The target is S-adenosylmethionine decarboxylase proenzyme from Betaproteobacteria.

Target sequence: MQLAGQHCLLDVSGIDIEWAKDAVRIEALLREVAHAAGATIINSHFHTFGAGGGVTGVLLLAESHISIHTWPEHAYAALDIFMCGSHQIELALCLLKSKMQSDFININMINRGLPTNLN

Starting nanobody, numbered sequentially rather than by an antibody scheme: QWQLVESGGGLVQAGGSLRLSCTASGFILRGLDAGWYRQTAGNEREWVALITAGDLTLYADSVKGRFTISRDNAKNTVYLQMNSLKPEDTAVYYCTAPVWIGPNLERHYWGQGTPVTVSS

Backbone model:
């Protein structure tokens, strides 16, 4: 029964605007979070939407992923983290929230996998 | 009102130890994430340690093996035990914790900081 995973959706406001434009720094932060949480990084792709524009990107993990999309004009980022290991997502979420240092974060956790009541 | 109060900072010789305390008033720290940051003059705040709601811990590489974060739910307090202190550990230390203020909304609270000076 290792089909279950958790998907966390984060709305992070009041982020650093220069960071929000910087795909290299964004990727570095997400790689630090994944590594610290014990996830294995497979690959990544991050795209910058021109001068002054935001970044969209994904970090692929062995059994998981992290994605982000930033809006520098609103000092805002939408992130999602999907992880199968409960310790991994707990550590990743805690560290991500700490490193972004936002005063306010909207968080939604969604359980993923086969329903337990398929009778 | 809801606040975090740090204490335990001071002057210590290199190689010495200090224990910082972070006590919450107005809310309960049990079941919340908590963390320690530090800041030197002219630099950005640096993450030091965290403890999750589930009592998992992580440390910055610069303090791993020397610092220990823990909590005492009976005292509504999070600690940072700092051993083998170095002059590079000189900073103002801040604690932080998120508090749920709505169904899906966290607000992160910060203390005012406690200064630590490590002399050579």
């Amino acid at each position: 029964m290792q089909l279950a995973g958790q998907h966390c959706l984060l709305d992070v406001s009041g982020i650093d605007i220069e960071w929000a434009k910087d795909a290299v720094r964004i990727e570095a932060l997400l790689r630090e979070v994944a590594h610290a949480a014990g996830a294995t990084i497979i690959n990544s792709h991050f795209h910058t939407f021109g001068a002054g524009g935001g970044v969209t990107g994904v970090l692929l993990l062995a059994e998981s992923h992290i994605s982000i999309h930033t809006w520098p004009e609103h000092a805002y980022a939408a992130l999602d983290i999907f992880m199968c290991g409960s310790h991994q997502i707990e550590l990743a979420l805690c560290l991500l929230k700490s490193k972004m240092q936002s005063d306010f974060i909207n968080i939604n956790m969604i359980n993923r996998g086969l329903p337990t009541n398929l009778n | 009102q809801w606040q975090l109060v740090e204490s335990g900072g001071g002057l210590v010789q290199a190689g010495g130890s200090l224990r910082l305390s972070c006590t919450a008033s107005g809310f309960i720290l049990r079941g919340l994430d908590a963390g320690w940051y530090r800041q030197t003059a002219g630099n950005e705040r640096e993450w030091v340690a965290l403890i999750t709601a589930g009592d998992l811990t992580l440390y910055a590489d610069s303090v791993k093996g020397r610092f220990t974060i823990s909590r005492d739910n009976a005292k509504n307090t999070v600690y940072l035990q700092m051993n083998s202190l170095k002059p590079e550990d000189t900073a103002v230390y801040y604690c932080t914790a998120p508090v749920w203020i709505g169904p899906n909304l966290e607000r992160h609270y910060w203390g005012q900081g406690t200064p630590v000076t490590v002399s050579s």

All structures and outcomes described here are computed predictions of the binding interface, not measurements.

The first variant makes three replacements in the binder: L50I, L58Y and N104Y. In CDR2, L50 rests against target C94 and L95, and L58 against target A36 and L91. In CDR3, N104 pairs its backbone with target I107 and hydrogen-bonds to target N108. Predicted affinity falls sharply, and the starting sequence remains the working design. The variant cannot be placed reliably on the target, and no single replacement can be blamed.

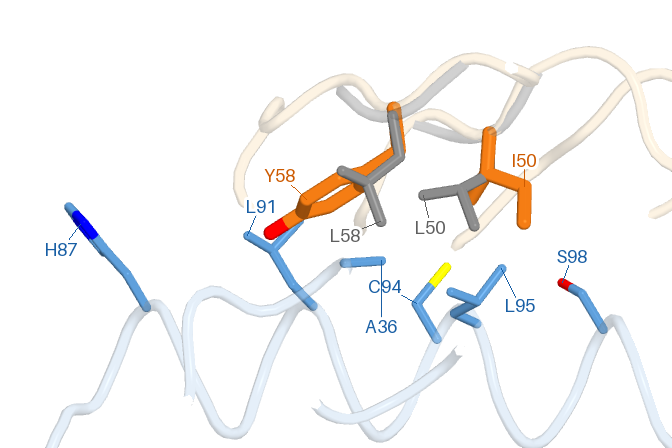
L58Y and L50I laid onto the earlier pose near target A36, L91, C94 and L95, with old side chains gray, new ones orange and target residues blue. These views use one predicted model apiece and draw its polar contacts as dashes; the description keeps to bonds found in a majority of the models.

The next variant combines G54N, L58Y and R107D. The backbone of binder G54 hydrogen-bonds to target E90, L58 meets target A36 and L91, and R107 lies against target F104. This is a far poorer predicted binder, again without a dependable pose. Both variants so far contain L58Y, which casts suspicion on tyrosine there without isolating its effect.

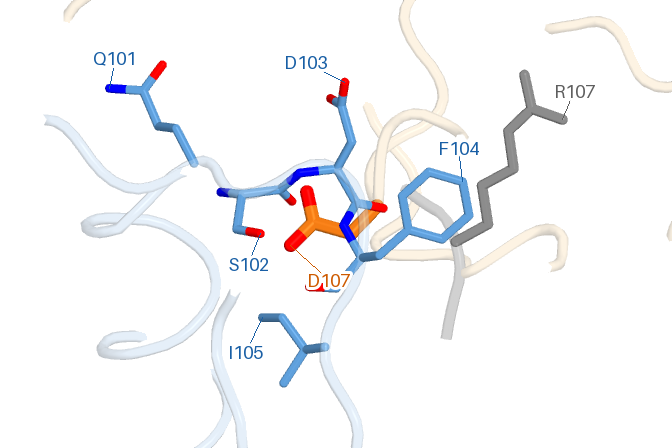
R107D laid onto the earlier pose, beside target residues Q101 to I105.

L105M changes a CDR3 leucine that also touches target F104. The replacement is expected to hurt. Methionine reaches the same ring, so the contacts do not explain the loss, though branched leucine may fit better than a more flexible chain.

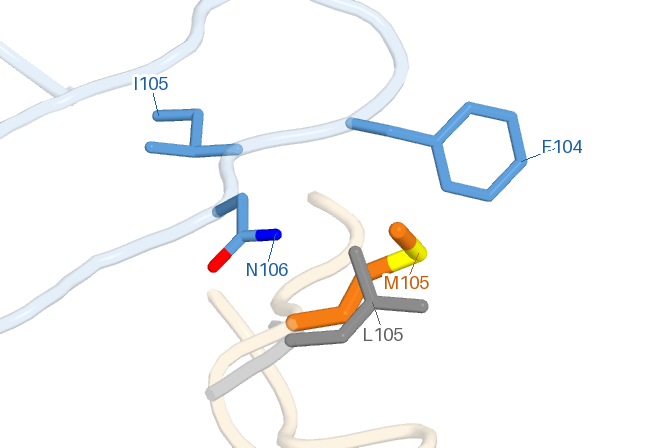
L105M with target F104, I105 and N106.

P98L replaces a CDR3 proline that makes no consistent contact with the target. Predicted affinity rises sharply, and the variant becomes the working design. The leucine lies against target K97 and I105, probably adding nonpolar contact where a helix meets a strand. Other contacts shift too: binder R45 and W47 gain hydrogen bonds to target Q101 and S98, respectively, while binder D33 loses its salt bridge to target K97 and binder T52 its hydrogen bond to target E90.

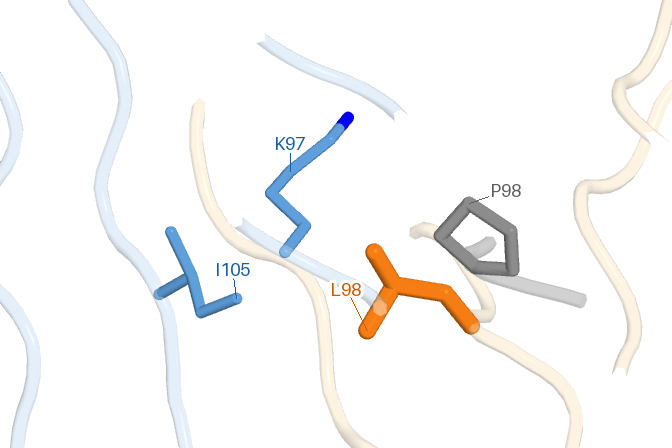
P98L with target K97 and I105.

On this background, L50I, E106L and H108W are made together. Binder L50 touches target C94, L95 and S98. Binder E106 forms a salt bridge with target K97 and a backbone pairing with target I105, while binder H108 hydrogen-bonds to target K97, S102 and D103. The combination is expected to hurt greatly. Isoleucine loses target L95, and leucine keeps the backbone pairing but gives up the salt bridge. Tryptophan leans on target K97 and S98 without histidine's hydrogen bonds. Any of these losses could contribute.

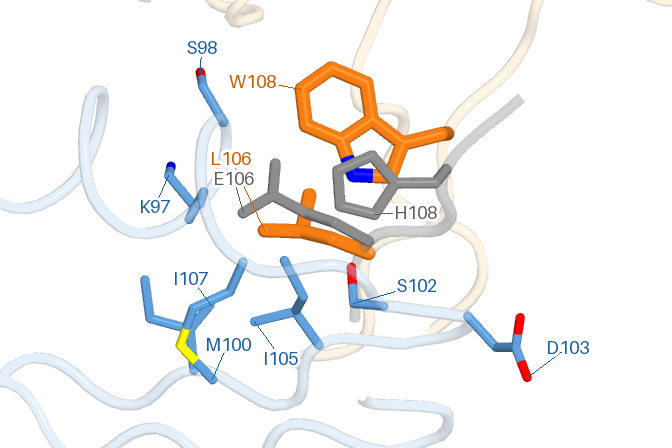
H108W and E106L with target K97, S98, D103, I105 and I107.

N104S shortens the binder asparagine that rests against target I107, pairs with its backbone and hydrogen-bonds to target N108. Predicted affinity falls. Serine retains the backbone pairing, but bonds to target N106 instead of N108 and loses the packing against I107. The longer amide seems better suited to this part of the strand.

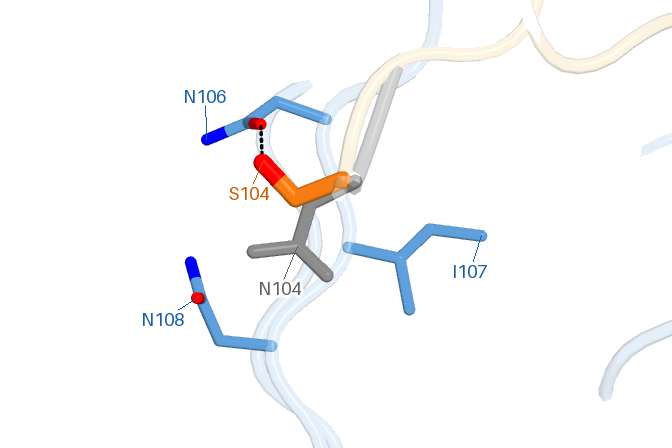
N104S with target N106, I107 and N108.

Another variant carries L56N, I101Y and N104H. Binder L56 touches target L91, binder I101 touches target F104, and binder N104 engages target I107 and N108. The result is a much poorer predicted binder whose placement is uncertain. Making one nonpolar contact polar while enlarging two CDR3 residues could disturb both regions, but the effects cannot be separated.

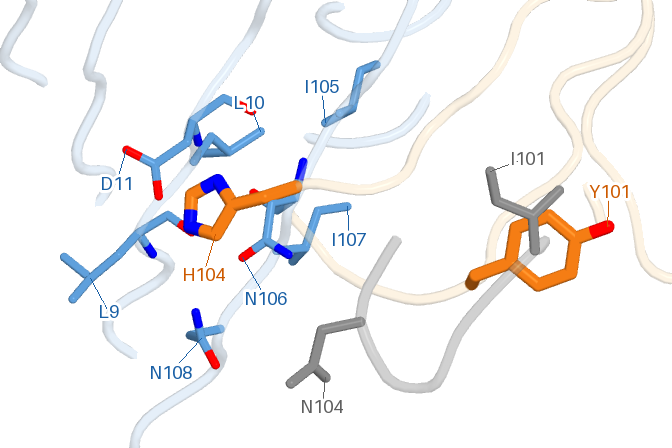
N104H and I101Y laid onto the earlier pose, near target L9 to D11 and I105 to N108.

H108E puts an acid in place of the binder histidine that hydrogen-bonds to target K97 and S102 and pairs its backbone with target D103. Predicted affinity is essentially unchanged, and the working design keeps histidine. Glutamate instead touches and hydrogen-bonds to target S98, while the bonds from binder D33 to target K97 and binder T52 to target E90 return. These gains may offset the losses.

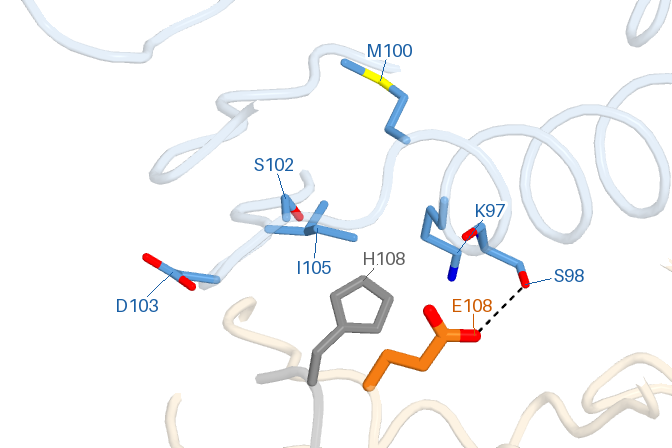
H108E with target K97, S98, S102 and D103.

L58G removes a CDR2 side chain that, in this working design, contacts target L95. The variant is a poorer predicted binder. Glycine only grazes target L91, and binder Y37 and R45 lose their contacts with target Q101. Binder W47 gains contact with target A36, but the rearrangement as a whole appears unfavorable in this background.

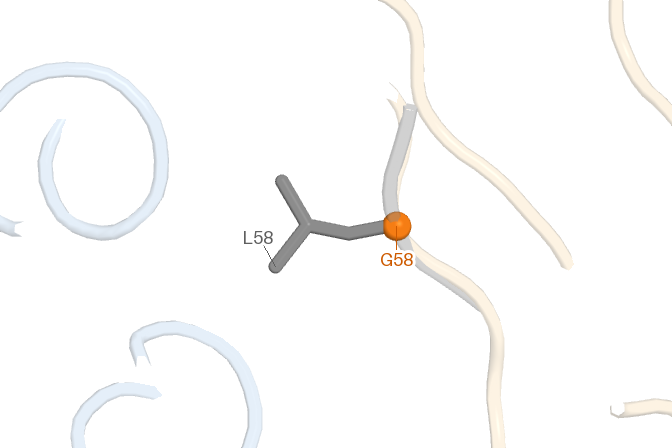
L58G, with the old binder laid onto the new pose and no target residue close enough to draw.

L50H introduces a polar ring where the binder's leucine meets target C94, L95 and S98. Predicted affinity falls steeply. Histidine keeps only the S98 contact, which suggests that the nonpolar helix surface at target C94 and L95 needs a nonpolar partner of suitable shape.

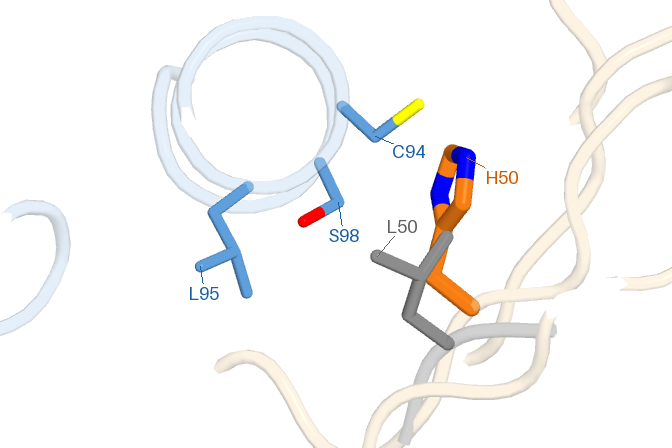
L50H with target C94, L95 and S98.

R107F substitutes an aromatic ring for the binder arginine lying against target F104. It is expected to hurt severely. No trustworthy pose emerges, so contacts cannot explain the result. Arginine may suit the site because it offers the target's ring a flexible stem while keeping a charged tip in water.

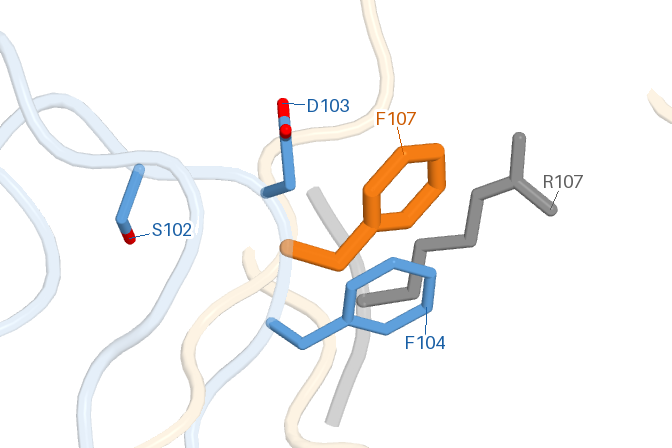
R107F laid onto the earlier pose, beside target S102, D103 and F104.

L58E exchanges the binder leucine touching target L95 for glutamate. This gives a far poorer predicted binder. The nanobody adopts a different pose, in which the glutamate has no stable target contact. A plausible cause is the cost of holding a charge beside a nonpolar patch.

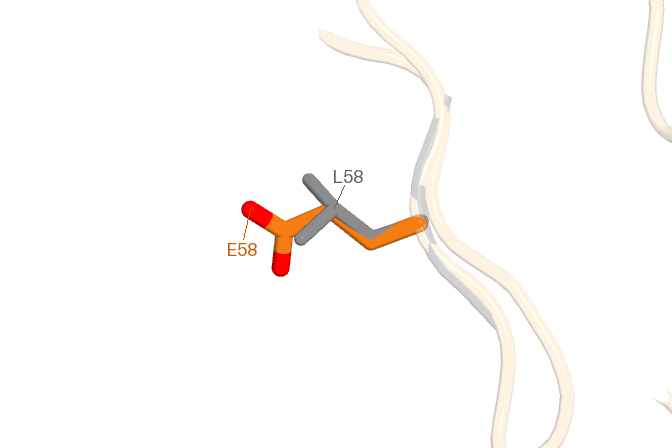
L58E, with the old binder laid onto the new pose and no target residue within drawing range.

L32N, L98P and H108R are then combined. Binder L32, in CDR1, has no persistent target contact, binder L98 touches target K97 and I105, and binder H108 bonds to target K97, S102 and D103. Predicted affinity rises, and all three replacements enter the working design, undoing P98L. Neither N32 nor the restored proline makes a lasting contact, and R108 keeps only the backbone pairing with target D103. Binder W100 and E106 gain contact with target I107, so CDR3 may sit better along the strand. The contacts do not show which replacement is responsible, or why the leucine at 98 can now be spared.

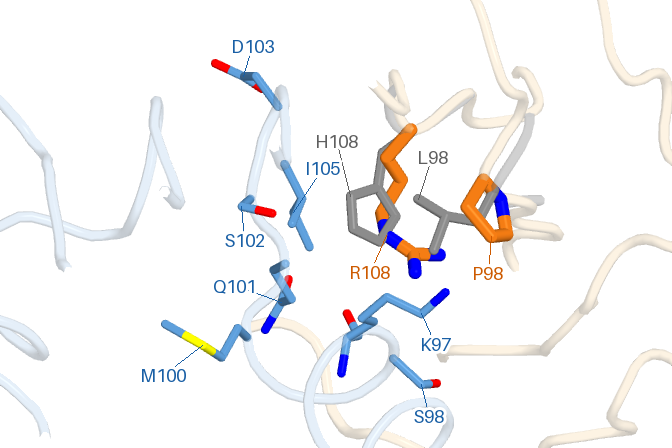
H108R and L98P with target K97, S98, S102, D103 and I105.

E106R reverses the charge of the binder glutamate that forms a salt bridge with target K97, touches target I107 and pairs its backbone with target I105. The replacement is expected to hurt. Arginine pairs with target D103 instead and bonds to the backbone of target K97 and S102, while binder I101 loses target F104. The likely cost is the missing salt bridge, together with a slip of CDR3 along the strand.

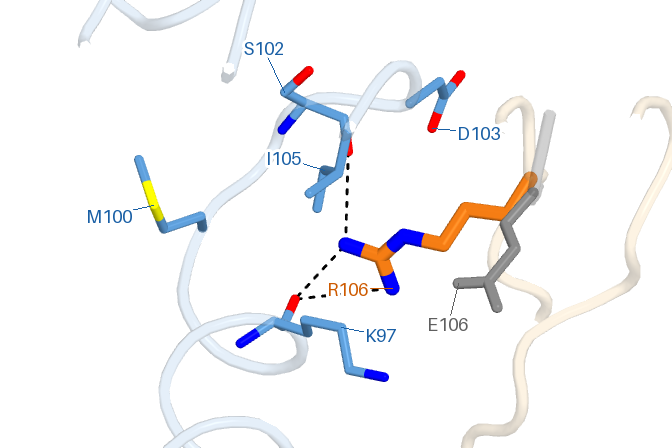
E106R, with the old binder laid onto the new pose, near target K97, S102, D103 and I105.

R108E reverses the charge of the binder residue whose backbone pairs with target D103. Predicted affinity falls sharply, and the complex cannot be modelled with confidence. Repulsion from target D103 is possible, but it cannot be the whole explanation, since glutamate is tolerated here when the binder has L32 and L98. The extra contacts of L98 may support an arrangement unavailable to this working design.

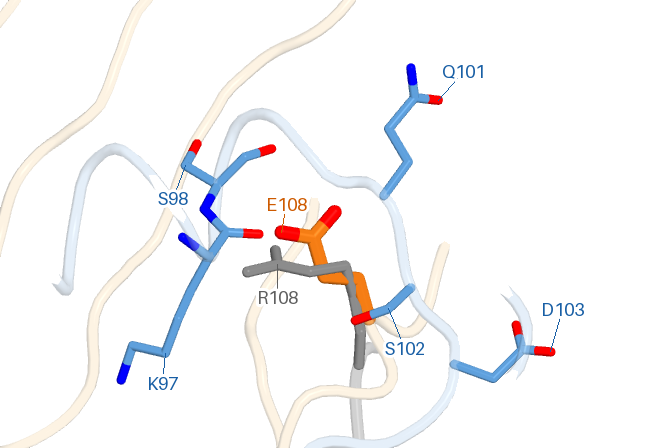
R108E laid onto the earlier pose, near target K97, S98, S102 and D103.

L58G is tried again, now removing a binder leucine that touches target L91 and L95. The variant is a better predicted binder and becomes the working design. Glycine makes only glancing contact with target L91. Binder D61 gains a hydrogen bond to target H35, and binder Y37 loses one to the backbone of target S98. Removing the side chain may let the neighboring framework settle against the target. Because the same replacement lowers predicted affinity in the earlier background, any such benefit appears to depend on binder positions 32, 98 or 108.

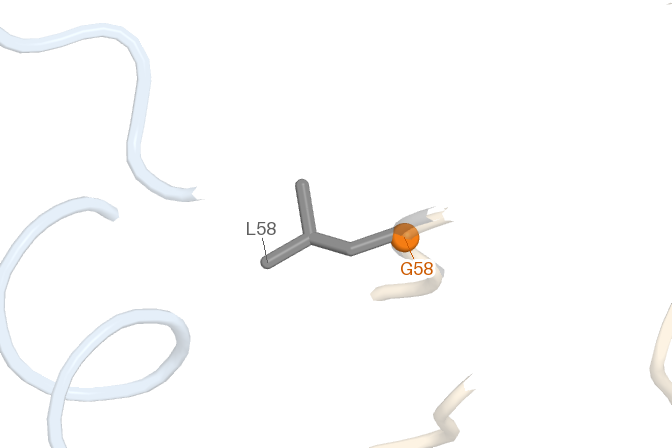
L58G in this background, with the old binder laid onto the new pose and no target residue near enough to draw.

The best design overall carries L32N, L58G and H108R. It is a far better predicted binder than the starting nanobody, and its interface is modelled with confidence.

Final sequence: QWQLVESGGGLVQAGGSLRLSCTASGFILRGNDAGWYRQTAGNEREWVALITAGDLTGYADSVKGRFTISRDNAKNTVYLQMNSLKPEDTAVYYCTAPVWIGPNLERRYWGQGTPVTVSS

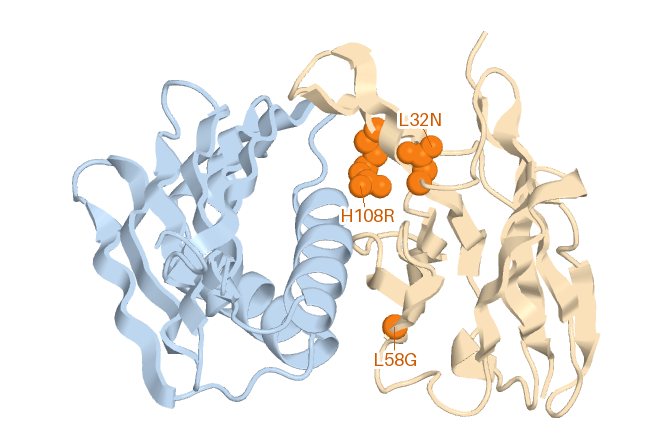
The whole final complex, with the target pale blue, the binder pale orange and side chains that differ from the start as orange spheres.

The predictions favor a binder that engages both the target helix from H87 to K99 and the strand from F104 to N108. On the helix, binder W47, L50, T52 and L56 cover target L91, C94 and L95 with largely nonpolar surface, while binder T52 and the G54 backbone hydrogen-bond to target E90. Acids at binder positions 33 and 106 pair with target K97. The framework adds polar contacts from Y37 to target S98 and K99, from E44 to target R25 and from D61 to target H35.

Along the strand and its adjoining loop, the favored CDR3 pairs the backbones of N104, E106 and R108 with target I107, I105 and D103, respectively. Binder I101, L105 and R107 gather around target F104, and binder W100 covers target I107.

Single replacements in the binder argue against histidine at 50, glutamate at 58, serine at 104, methionine at 105, arginine at 106 and phenylalanine at 107. Other preferences depend on context. Leucine at 98 is expected to help the starting sequence greatly, yet the best design does without it. Glycine at 58 is favored alongside N32, P98 and R108, but disfavored alongside L32, L98 and H108, and glutamate at 108 is tolerated only in the background with both leucines. Replacements at these positions are best reassessed whenever the rest of the binder changes.